# Mutating a nanobody against a tail protein

The target was a tail protein from metagenomes, possibly a single domain of it: MARVTRTITSDAFTDPVKLSGYFNLSISGTWTGTITVQRSFDLGDTWHDVDTFTANTEEYGLEPEHTNAVYYRIGAKSSAFTGGSCNLRLSN

The starting nanobody, numbered sequentially along its chain, was: EVQLVESGGGLVQPGGSLRLSCAASGFSIKDYSMAWFRQAPGKEREFVAESDSKGRTLYGASVVGRFTMSRDDSKNTVYLQMNSLRAEDTAVYYCAADRFDSYSSDFDYWGQGTLVTVSS

Co-folded model of the target and the binder:
């Protein structure tokens, strides 16, 4: 059920998605810059960096704790996207 | 026993407004995170908004600034005020509820949905 996608051409993130346990991420396309995975423990008031990527990637992630609603997003932080078109997905 | 019943959907012109309601029974919404999702024909279900039990609200990027979610615990009801509607907002809108510390990425309860059509 949990799945979010977005194709970005500038600094932007996917919609948030609630994740637990193992999840998948996908970064594809022809692009330059830095893609950051973030999570929030307070329903989006604050976002914490989890990992960064500078190339296309197919990876697992793991949300190790189930204490509160934990939302994830993936995208480019301010000034981090430098060119091209990048396809993003978080799912489980 | 547990029910979420959405209402307020209908046909509206672009630029118009609509207010959706979701009435809960069988549980108290004050103990739940409440959310709105939508699904357009041929598309995946999309996150719209969530309001937690502490009054924080999170919006999807496509609706932020145009939609407002609110709760009325005394009526056990949540609302979605939709302003500046566009054709791409056409979808079935679902209300959902999730208890704090759920172990899955799914919501515990779902409504049957209410159709919103935005057309000129």
């Amino acid at each position: 059920m949990a799945r979010v996608t977005r194709t970005i051409t500038s600094d932007a993130f996917t919609d948030p998605v609630k994740l637990s346990g193992y999840f998948n991420l996908s970064i594809s396309g022809t692009w330059t810059g830095t893609i950051t995975v973030q999570r929030s423990f307070d329903l989006g008031d604050t976002w914490h960096d989890v990992d960064t990527f500078t190339a296309n990637t197919e990876e697992y992630g793991l949300e190790p704790e189930h204490t509160n609603a934990v939302y994830y997003r993936i995208g480019a932080k301010s000034s981090a996207f430098t060119g091209g078109s990048c396809n993003l997905r978080l799912s489980n | 026993e547990v029910q979420l019943v959405e209402s307020g959907g209908g046909l509206v012109q672009p630029g118009g407004s609509l207010r959706l309601s979701c009435a809960a029974s069988g549980f108290s919404i004050k103990d739940y995170s409440m959310a709105w999702f939508r699904q357009a024909p041929g598309k995946e279900r999309e996150f719209v908004a969530e309001s937690d039990s502490k009054g924080r609200t999170l919006y999807g990027a496509s609706v932020v600034g145009r939609f407002t979610m609110s709760r009325d615990d005394s009526k056990n009801t949540v609302y979605l005020q939709m302003n500046s509607l566009r054709a791409e907002d056409t979808a079935v809108y679902y209300c959902a509820a999730d208890r704090f510390d759920s172990y899955s990425s799914d919501f515990d309860y779902w409504g049957q949905g209410t159709l919103v059509t935005v057309s000129s």

All structures and effects on binding described here were computed rather than measured, and the predictions may be mistaken.

## CDR2 and the target's Leu43 loop

The first variant, p.Asp52Asn, underperformed the starting design in silico. The binder's Asp52, in CDR2, had rested against Leu43 in a target loop, but the variant could not be placed reliably on the target. Asparagine is nearly the same shape as aspartate, so the charge or hydrogen-bonding pattern may have mattered. The starting design remained the parent, the best design so far and the base for each new mutation.

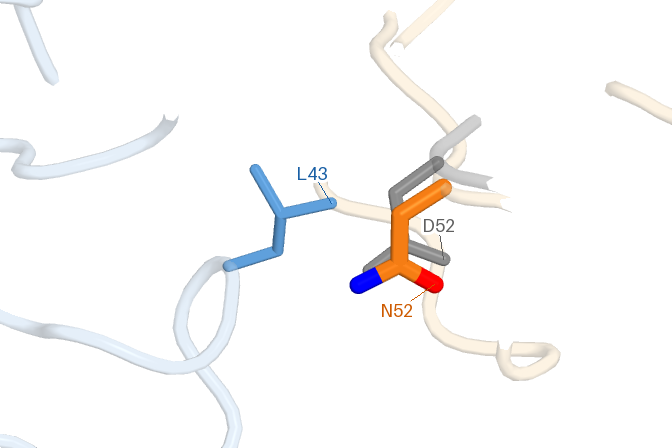
The p.Asp52Asn mutation beside target Leu43, with the old side chain in gray, the new one in orange and target residues in blue. These views use one predicted model apiece and draw its polar contacts as dashes; the text goes by what most predictions agree on, which may be fewer bonds.

With p.Asp52Met, predicted affinity decreased sharply, and the mutation was dropped. A greasy methionine might seem a better neighbor for the target's Leu43 than aspartate, yet no dependable binding pose emerged. Added length and lost polarity could both have contributed.

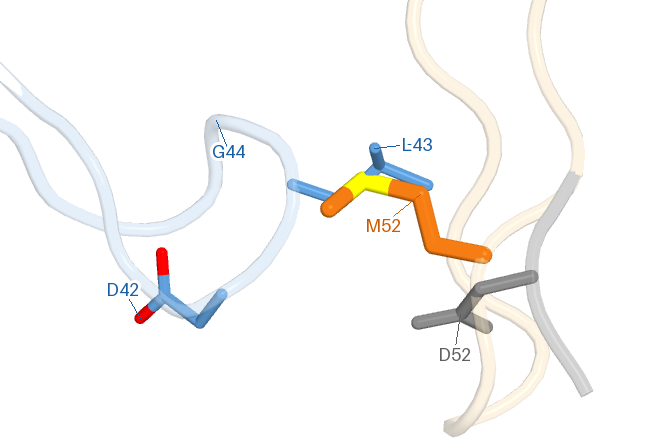
The p.Asp52Met variant laid onto the parent's pose, with target Asp42, Leu43 and Gly44.

The p.Leu58Asp variant also fell far short of the parent in silico. Leu58, in the binder's CDR2, had nestled against the target's Pro16, Leu43 and Tyr71, whereas the variant's position on the target was uncertain. Those side chains form a largely nonpolar patch, where a carboxylate would probably give up its water and get little in return.

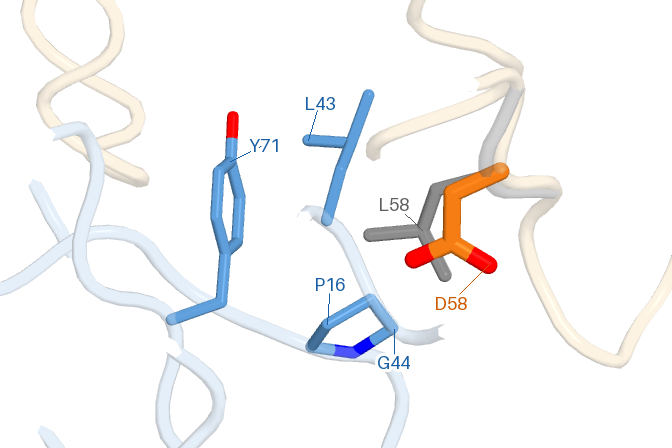
The p.Leu58Asp variant overlaid on the parent's pose, near target Pro16, Leu43, Gly44 and Tyr71.

## CDR3 at the target's Leu19 and Asn92

Predicted affinity decreased with p.Ser105Asp. In the parent, Ser105 of CDR3 lay against the target's Leu19 and hydrogen-bonded to its Asn92, both strand residues. The variant yielded no trustworthy complex. Aspartate is larger than serine, charged, and unable to donate a hydrogen bond from its side chain, any of which could have been a poor fit here.

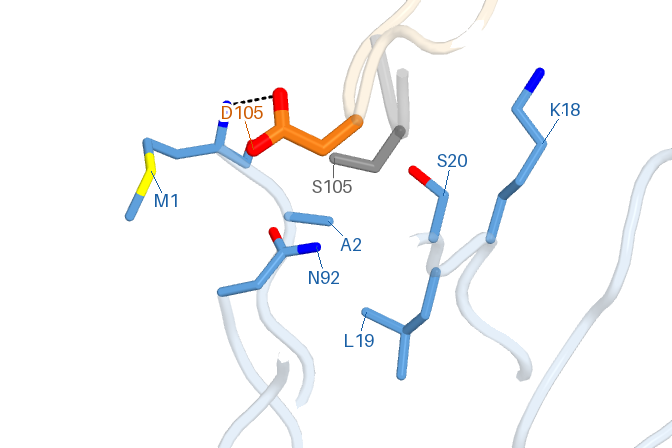
A close-up of p.Ser105Asp among target Met1, Ala2, Lys18, Leu19, Ser20 and Asn92.

## Around Asp42, Leu43 and Met1 of the target

The p.Arg56Asp mutation caused a large decrease in predicted affinity. The binder's CDR2 residue Arg56 had leaned on the target's Asp42 and Leu43, and without it the pose was unresolved. That target loop is acidic, carrying Asp45 too, so replacing a long, positive side chain with a short, negative one plausibly cost packing and introduced repulsion.

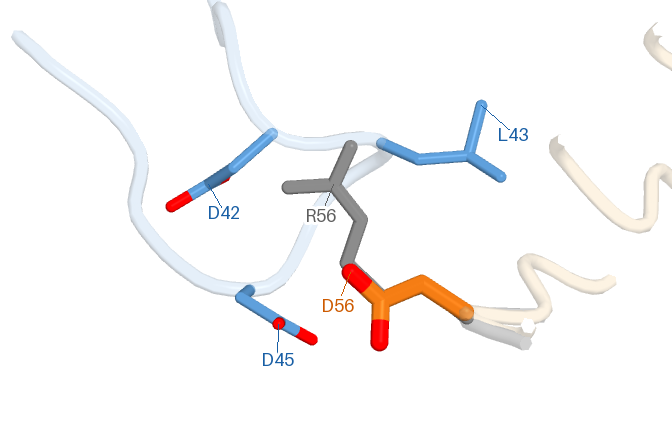
The p.Arg56Asp variant superimposed on the parent's pose, with target Asp42, Leu43 and Asp45.

Next came p.Asp52Ile, which underperformed by a wide margin in silico. The binder's Asp52 contact with target Leu43 gave way to an arrangement too uncertain to interpret. Branched isoleucine fared no better than flexible methionine, suggesting that a leucine neighbor did not make this a site for hydrophobic residues.

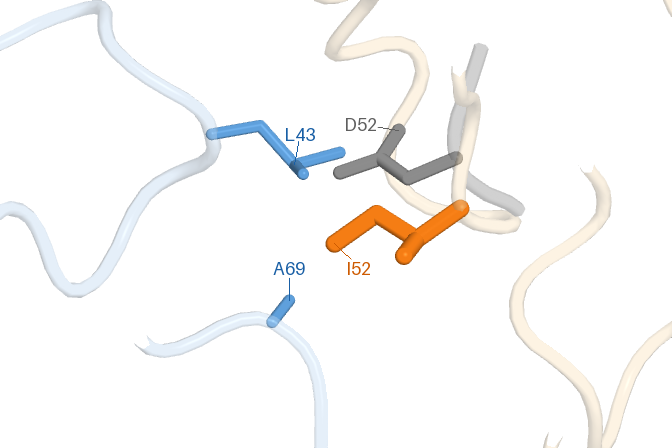
Position 52 in p.Asp52Ile, shown with target Leu43 and Ala69.

For p.Asp106Gly, the decrease in predicted affinity was again steep. Asp106, in the binder's CDR3, had only grazed the target's Met1, yet the glycine variant had no well-defined pose. So faint a contact does not explain the result, though glycine may have made CDR3 too flexible to hold its shape.

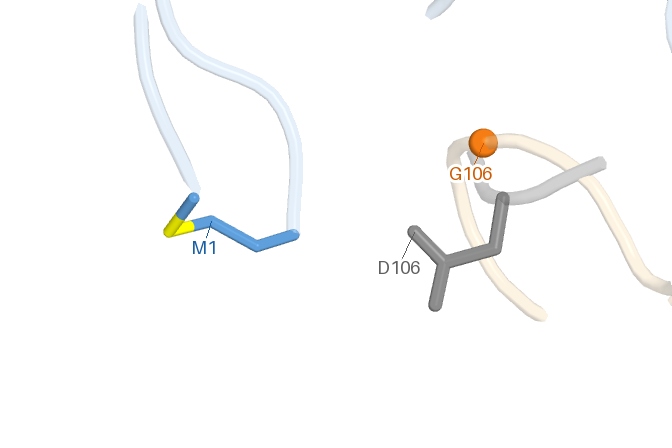
The p.Asp106Gly mutation next to target Met1.

The p.Arg56Leu variant heavily underperformed the parent in silico. Leucine could in principle have mimicked the arginine's nonpolar contact with target Leu43, but no convincing complex formed. Since a neutral replacement had now fared as poorly as an acidic one, repulsion alone seemed insufficient as an explanation. Arginine's reach, or its positive charge near the target's Asp42, was probably valuable.

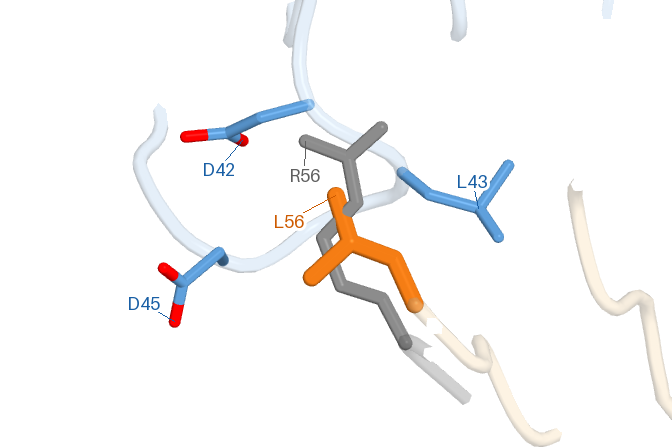
A view of p.Arg56Leu with target Asp42, Leu43 and Asp45.

One position along in CDR2, p.Thr57Leu decreased predicted affinity. The binder's Thr57 had merely brushed the target's Leu43, and the larger leucine left the docking in doubt. The contacts offer little explanation, though threonine's preference for an extended backbone might have helped position its neighbors. The parent stayed unchanged.

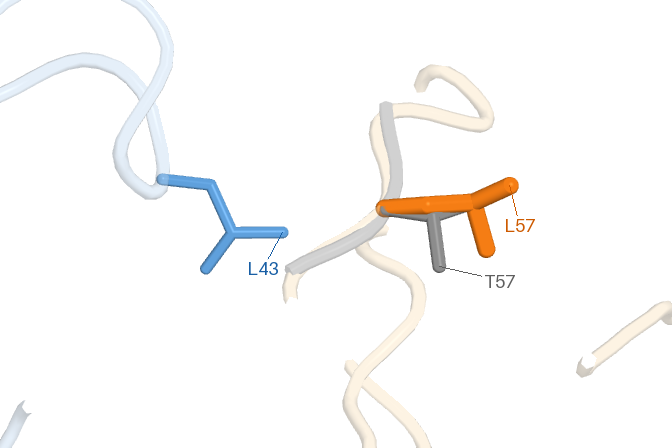
The p.Thr57Leu mutation alongside target Leu43.

## The CDR3 contacts and the Pro16–Tyr71 patch

With p.Ser105Phe, the nanobody underperformed severely in silico. The serine had touched target Leu19 and hydrogen-bonded to target Asn92, while the phenylalanine variant could not be positioned with any certainty. An aromatic ring cannot replace that hydrogen bond, and it probably needed more room than the site offered.

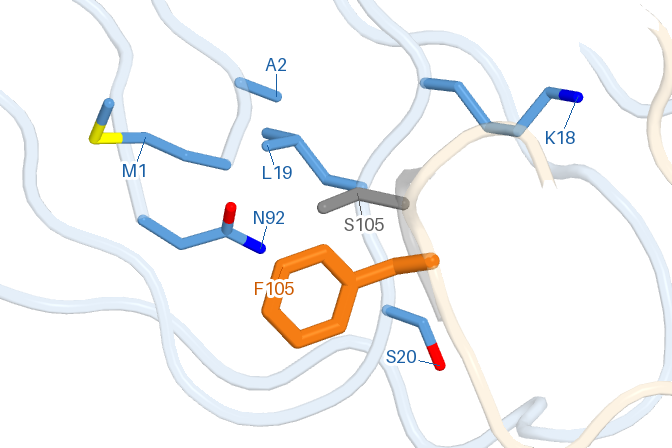
The p.Ser105Phe mutation amid target Met1, Ala2, Lys18, Leu19, Ser20 and Asn92.

Predicted affinity decreased greatly for p.Leu58His. In place of the leucine's packing against target Pro16, Leu43 and Tyr71, there was no reliable binding mode. Histidine is flat, rigid and polar, so this result, like the aspartate one, suggested that the patch preferred a nonpolar side chain.

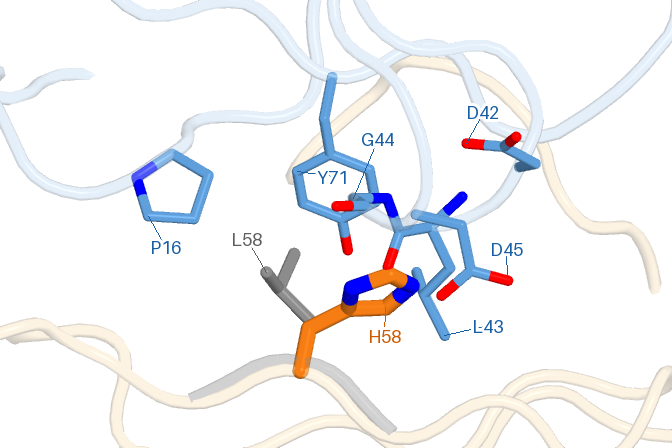
The p.Leu58His variant laid onto the parent's pose, with target Pro16, Asp42, Leu43, Gly44, Asp45 and Tyr71.

The p.Phe100Ser mutation left predicted affinity essentially unchanged. At this CDR3 position, phenylalanine and serine alike made only glancing contact with the target's loop residues Thr67 and Asn68, so the ring apparently contributed little. Elsewhere, the hydrogen bond from binder Ser105 to target Asn92 disappeared without an evident net cost. The mutation was not kept.

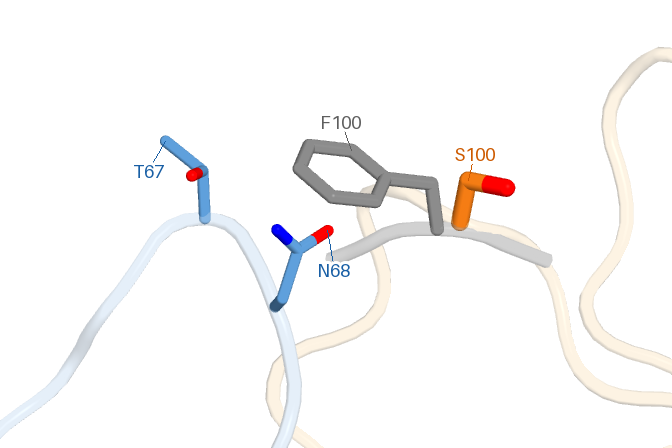
A close-up of p.Phe100Ser near target Thr67 and Asn68.

The p.Leu58Met variant outperformed the parent in silico. Methionine sat against the same target residues as leucine had: Pro16, Leu43 and Tyr71. With no new partner to account for the gain, a reasonable inference is that its unbranched, flexible chain fitted the patch more closely while keeping the nonpolar character that aspartate and histidine lacked. This variant became the parent.

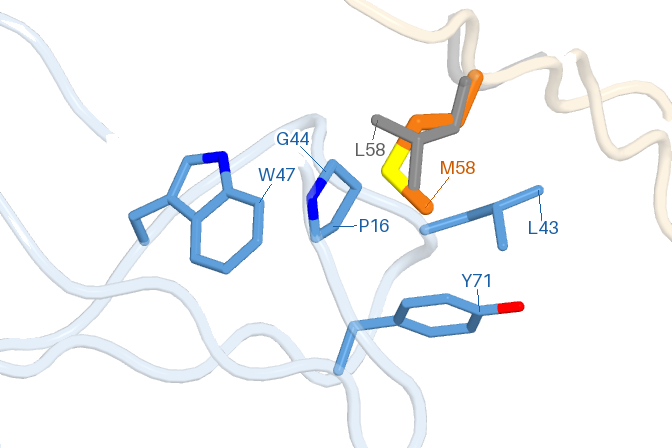
The p.Leu58Met mutation with target Pro16, Leu43, Gly44, Trp47 and Tyr71.

## Positions 52, 53 and 58 in CDR2

Adding p.Ser53Gly increased predicted affinity. Neither serine nor glycine at this CDR2 position made lasting contact with the target, but over in CDR3, the binder's Asp101 gained a backbone hydrogen bond to target Asn68. The effect was presumably indirect, perhaps because glycine allowed a turn that let the binding loops settle differently. The parent now carried p.Ser53Gly + p.Leu58Met.

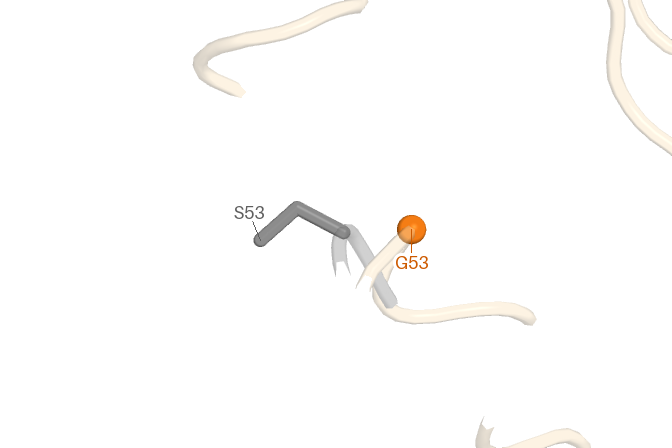
The p.Ser53Gly mutation, with no target residue close enough to be drawn.

The reversion p.Met58Leu underperformed this parent in silico. Leucine still met the target's Pro16, Leu43 and Tyr71, but the backbone hydrogen bond between binder Asp101 and target Asn68 was lost. Methionine was thus favored with either serine or glycine at position 53, and it was retained.

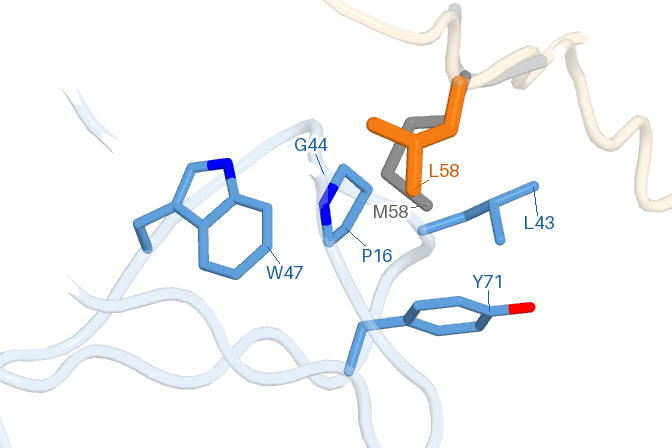
The p.Met58Leu mutation with target Pro16, Leu43, Gly44, Trp47 and Tyr71.

A large decrease in predicted affinity followed p.Asp52Arg. Where aspartate had rested on the target's Leu43, arginine reversed the charge and added bulk, and the complex could not be modelled convincingly. Asparagine, the closest mimic of aspartate, had been the least damaging replacement, which pointed to a need for a short, polar and ideally acidic residue. The parent kept Asp52.

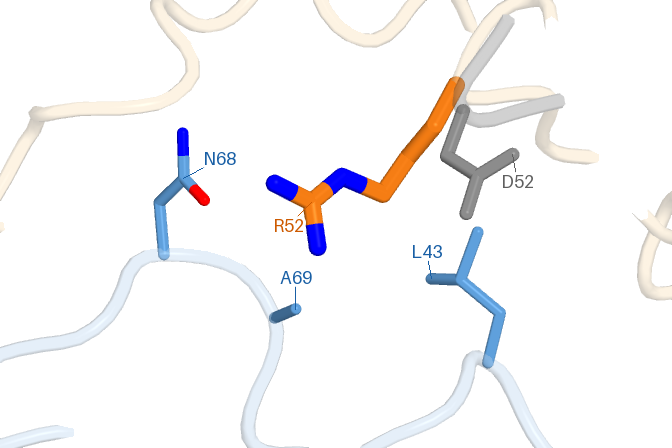
Position 52 in p.Asp52Arg, shown with target Leu43, Asn68 and Ala69.

## Around the target's Lys18 and Tyr71

The p.Glu50Trp variant dramatically underperformed in silico. In the parent, Glu50 of CDR2 formed a salt bridge with the target's Lys18, lay against its Leu43 and Tyr71, and hydrogen-bonded to that tyrosine. With tryptophan, no credible pose was found. The bulky indole probably crowded the site, and it could not accept a hydrogen bond as the carboxylate could.

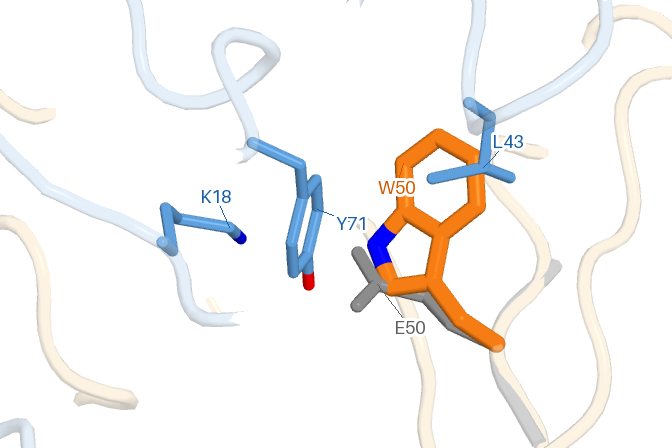
The p.Glu50Trp variant overlaid on the parent's pose, with target Lys18, Leu43 and Tyr71.

Predicted affinity increased with p.Glu50Asp. Aspartate kept the packing against target Leu43 and Tyr71 and the hydrogen bond to Tyr71, but gave up the salt bridge to target Lys18. The binder's framework residue Phe47 gained contact with Tyr71, while its Asp101 lost the backbone hydrogen bond to target Asn68. The shorter acid may have let the nanobody sit more snugly around the tyrosine, outweighing both losses. The mutation was carried into the parent.

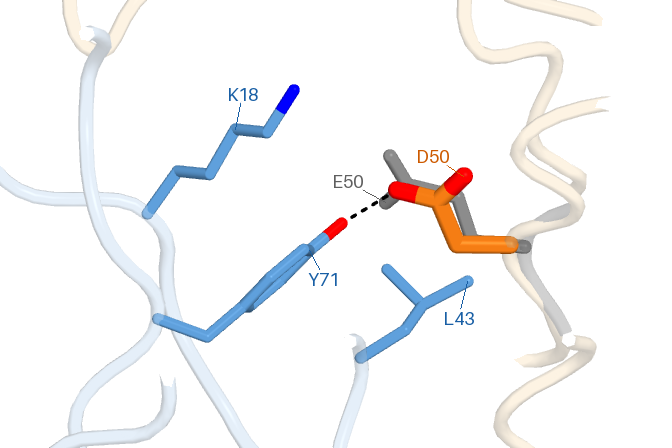
The p.Glu50Asp mutation beside target Lys18, Leu43 and Tyr71.

On that background, p.Ser105Trp decreased predicted affinity substantially. The binder's Ser105 had touched target Leu19, made a backbone hydrogen bond to target Ser20 and hydrogen-bonded to target Asn92. Tryptophan lost those interactions and lay against the target's Met1 and Ser20 instead, and binder Tyr103 lost its own backbone hydrogen bond to Ser20. The ring seemed to have displaced this stretch of CDR3, consistent with a site too tight for any of the larger residues tried. The mutation was discarded.

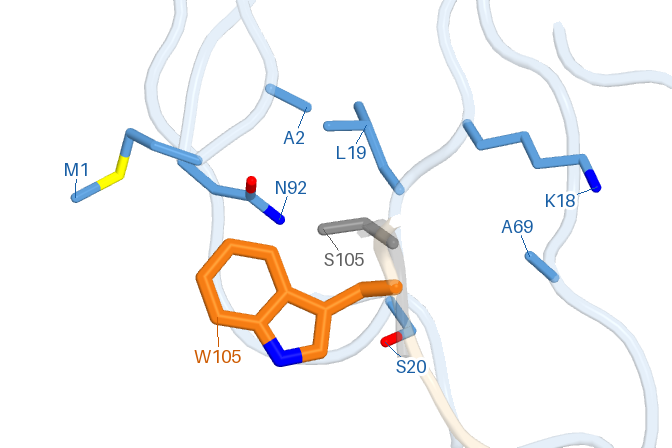
The p.Ser105Trp mutation among target Met1, Ala2, Lys18, Leu19, Ser20, Ala69 and Asn92.

## The whole interface

The best design overall carried p.Glu50Asp + p.Ser53Gly + p.Leu58Met and far outperformed the starting nanobody in silico, although confidence in its modelled interface was only moderate.

Its sequence was: EVQLVESGGGLVQPGGSLRLSCAASGFSIKDYSMAWFRQAPGKEREFVADSDGKGRTMYGASVVGRFTMSRDDSKNTVYLQMNSLRAEDTAVYYCAADRFDSYSSDFDYWGQGTLVTVSS

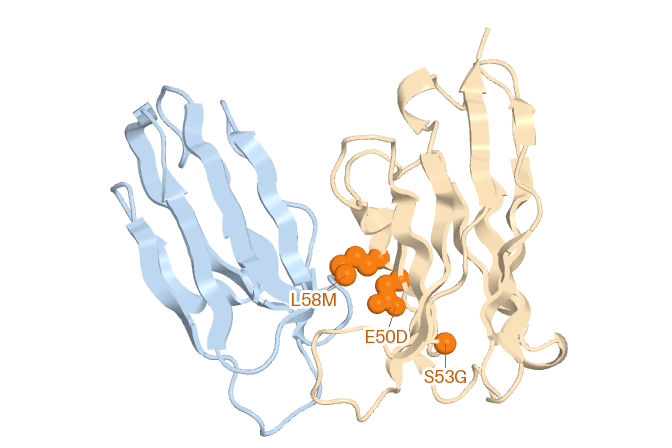
The whole final complex, with the target in pale blue, the binder in pale orange and the side chains that differ from the start as orange spheres.

## What the target wants from a binder

The predictions favored close coverage of the target's Pro16, Leu43 and Tyr71. On the binder, that meant a flexible, nonpolar methionine at position 58, supported by framework Phe47, and a short acid at 50 to hydrogen-bond with Tyr71. Around the target's Asp42 and Leu43, they favored a small, acidic Asp52 and a long, positive Arg56. Glycine at 53 appeared to help without touching the target.

In CDR3, the predictions favored a small serine at 105, fitted against the target's Leu19, Ser20 and Asn92, and aspartate over glycine at 106, which ended up hydrogen-bonded to the backbone of target Met1. The final model also had binder Asp98 salt-bridged to target Lys18, Phe107 against that same lysine, Tyr103 against target His66 and Thr67, and framework Glu44 paired with target Arg3. Those binder positions were never mutated, so their importance remained untested. The ring at binder position 100 seemed dispensable in the starting design.

The changes to avoid, by these predictions, were bulky rings at binder positions 50 and 105, an acid at 105, polar residues at 58, leucine at 57, and the loss of Asp52 or Arg56. Even beside the target's hydrophobic side chains, a modest adjustment in length or flexibility did more for predicted affinity than added bulk.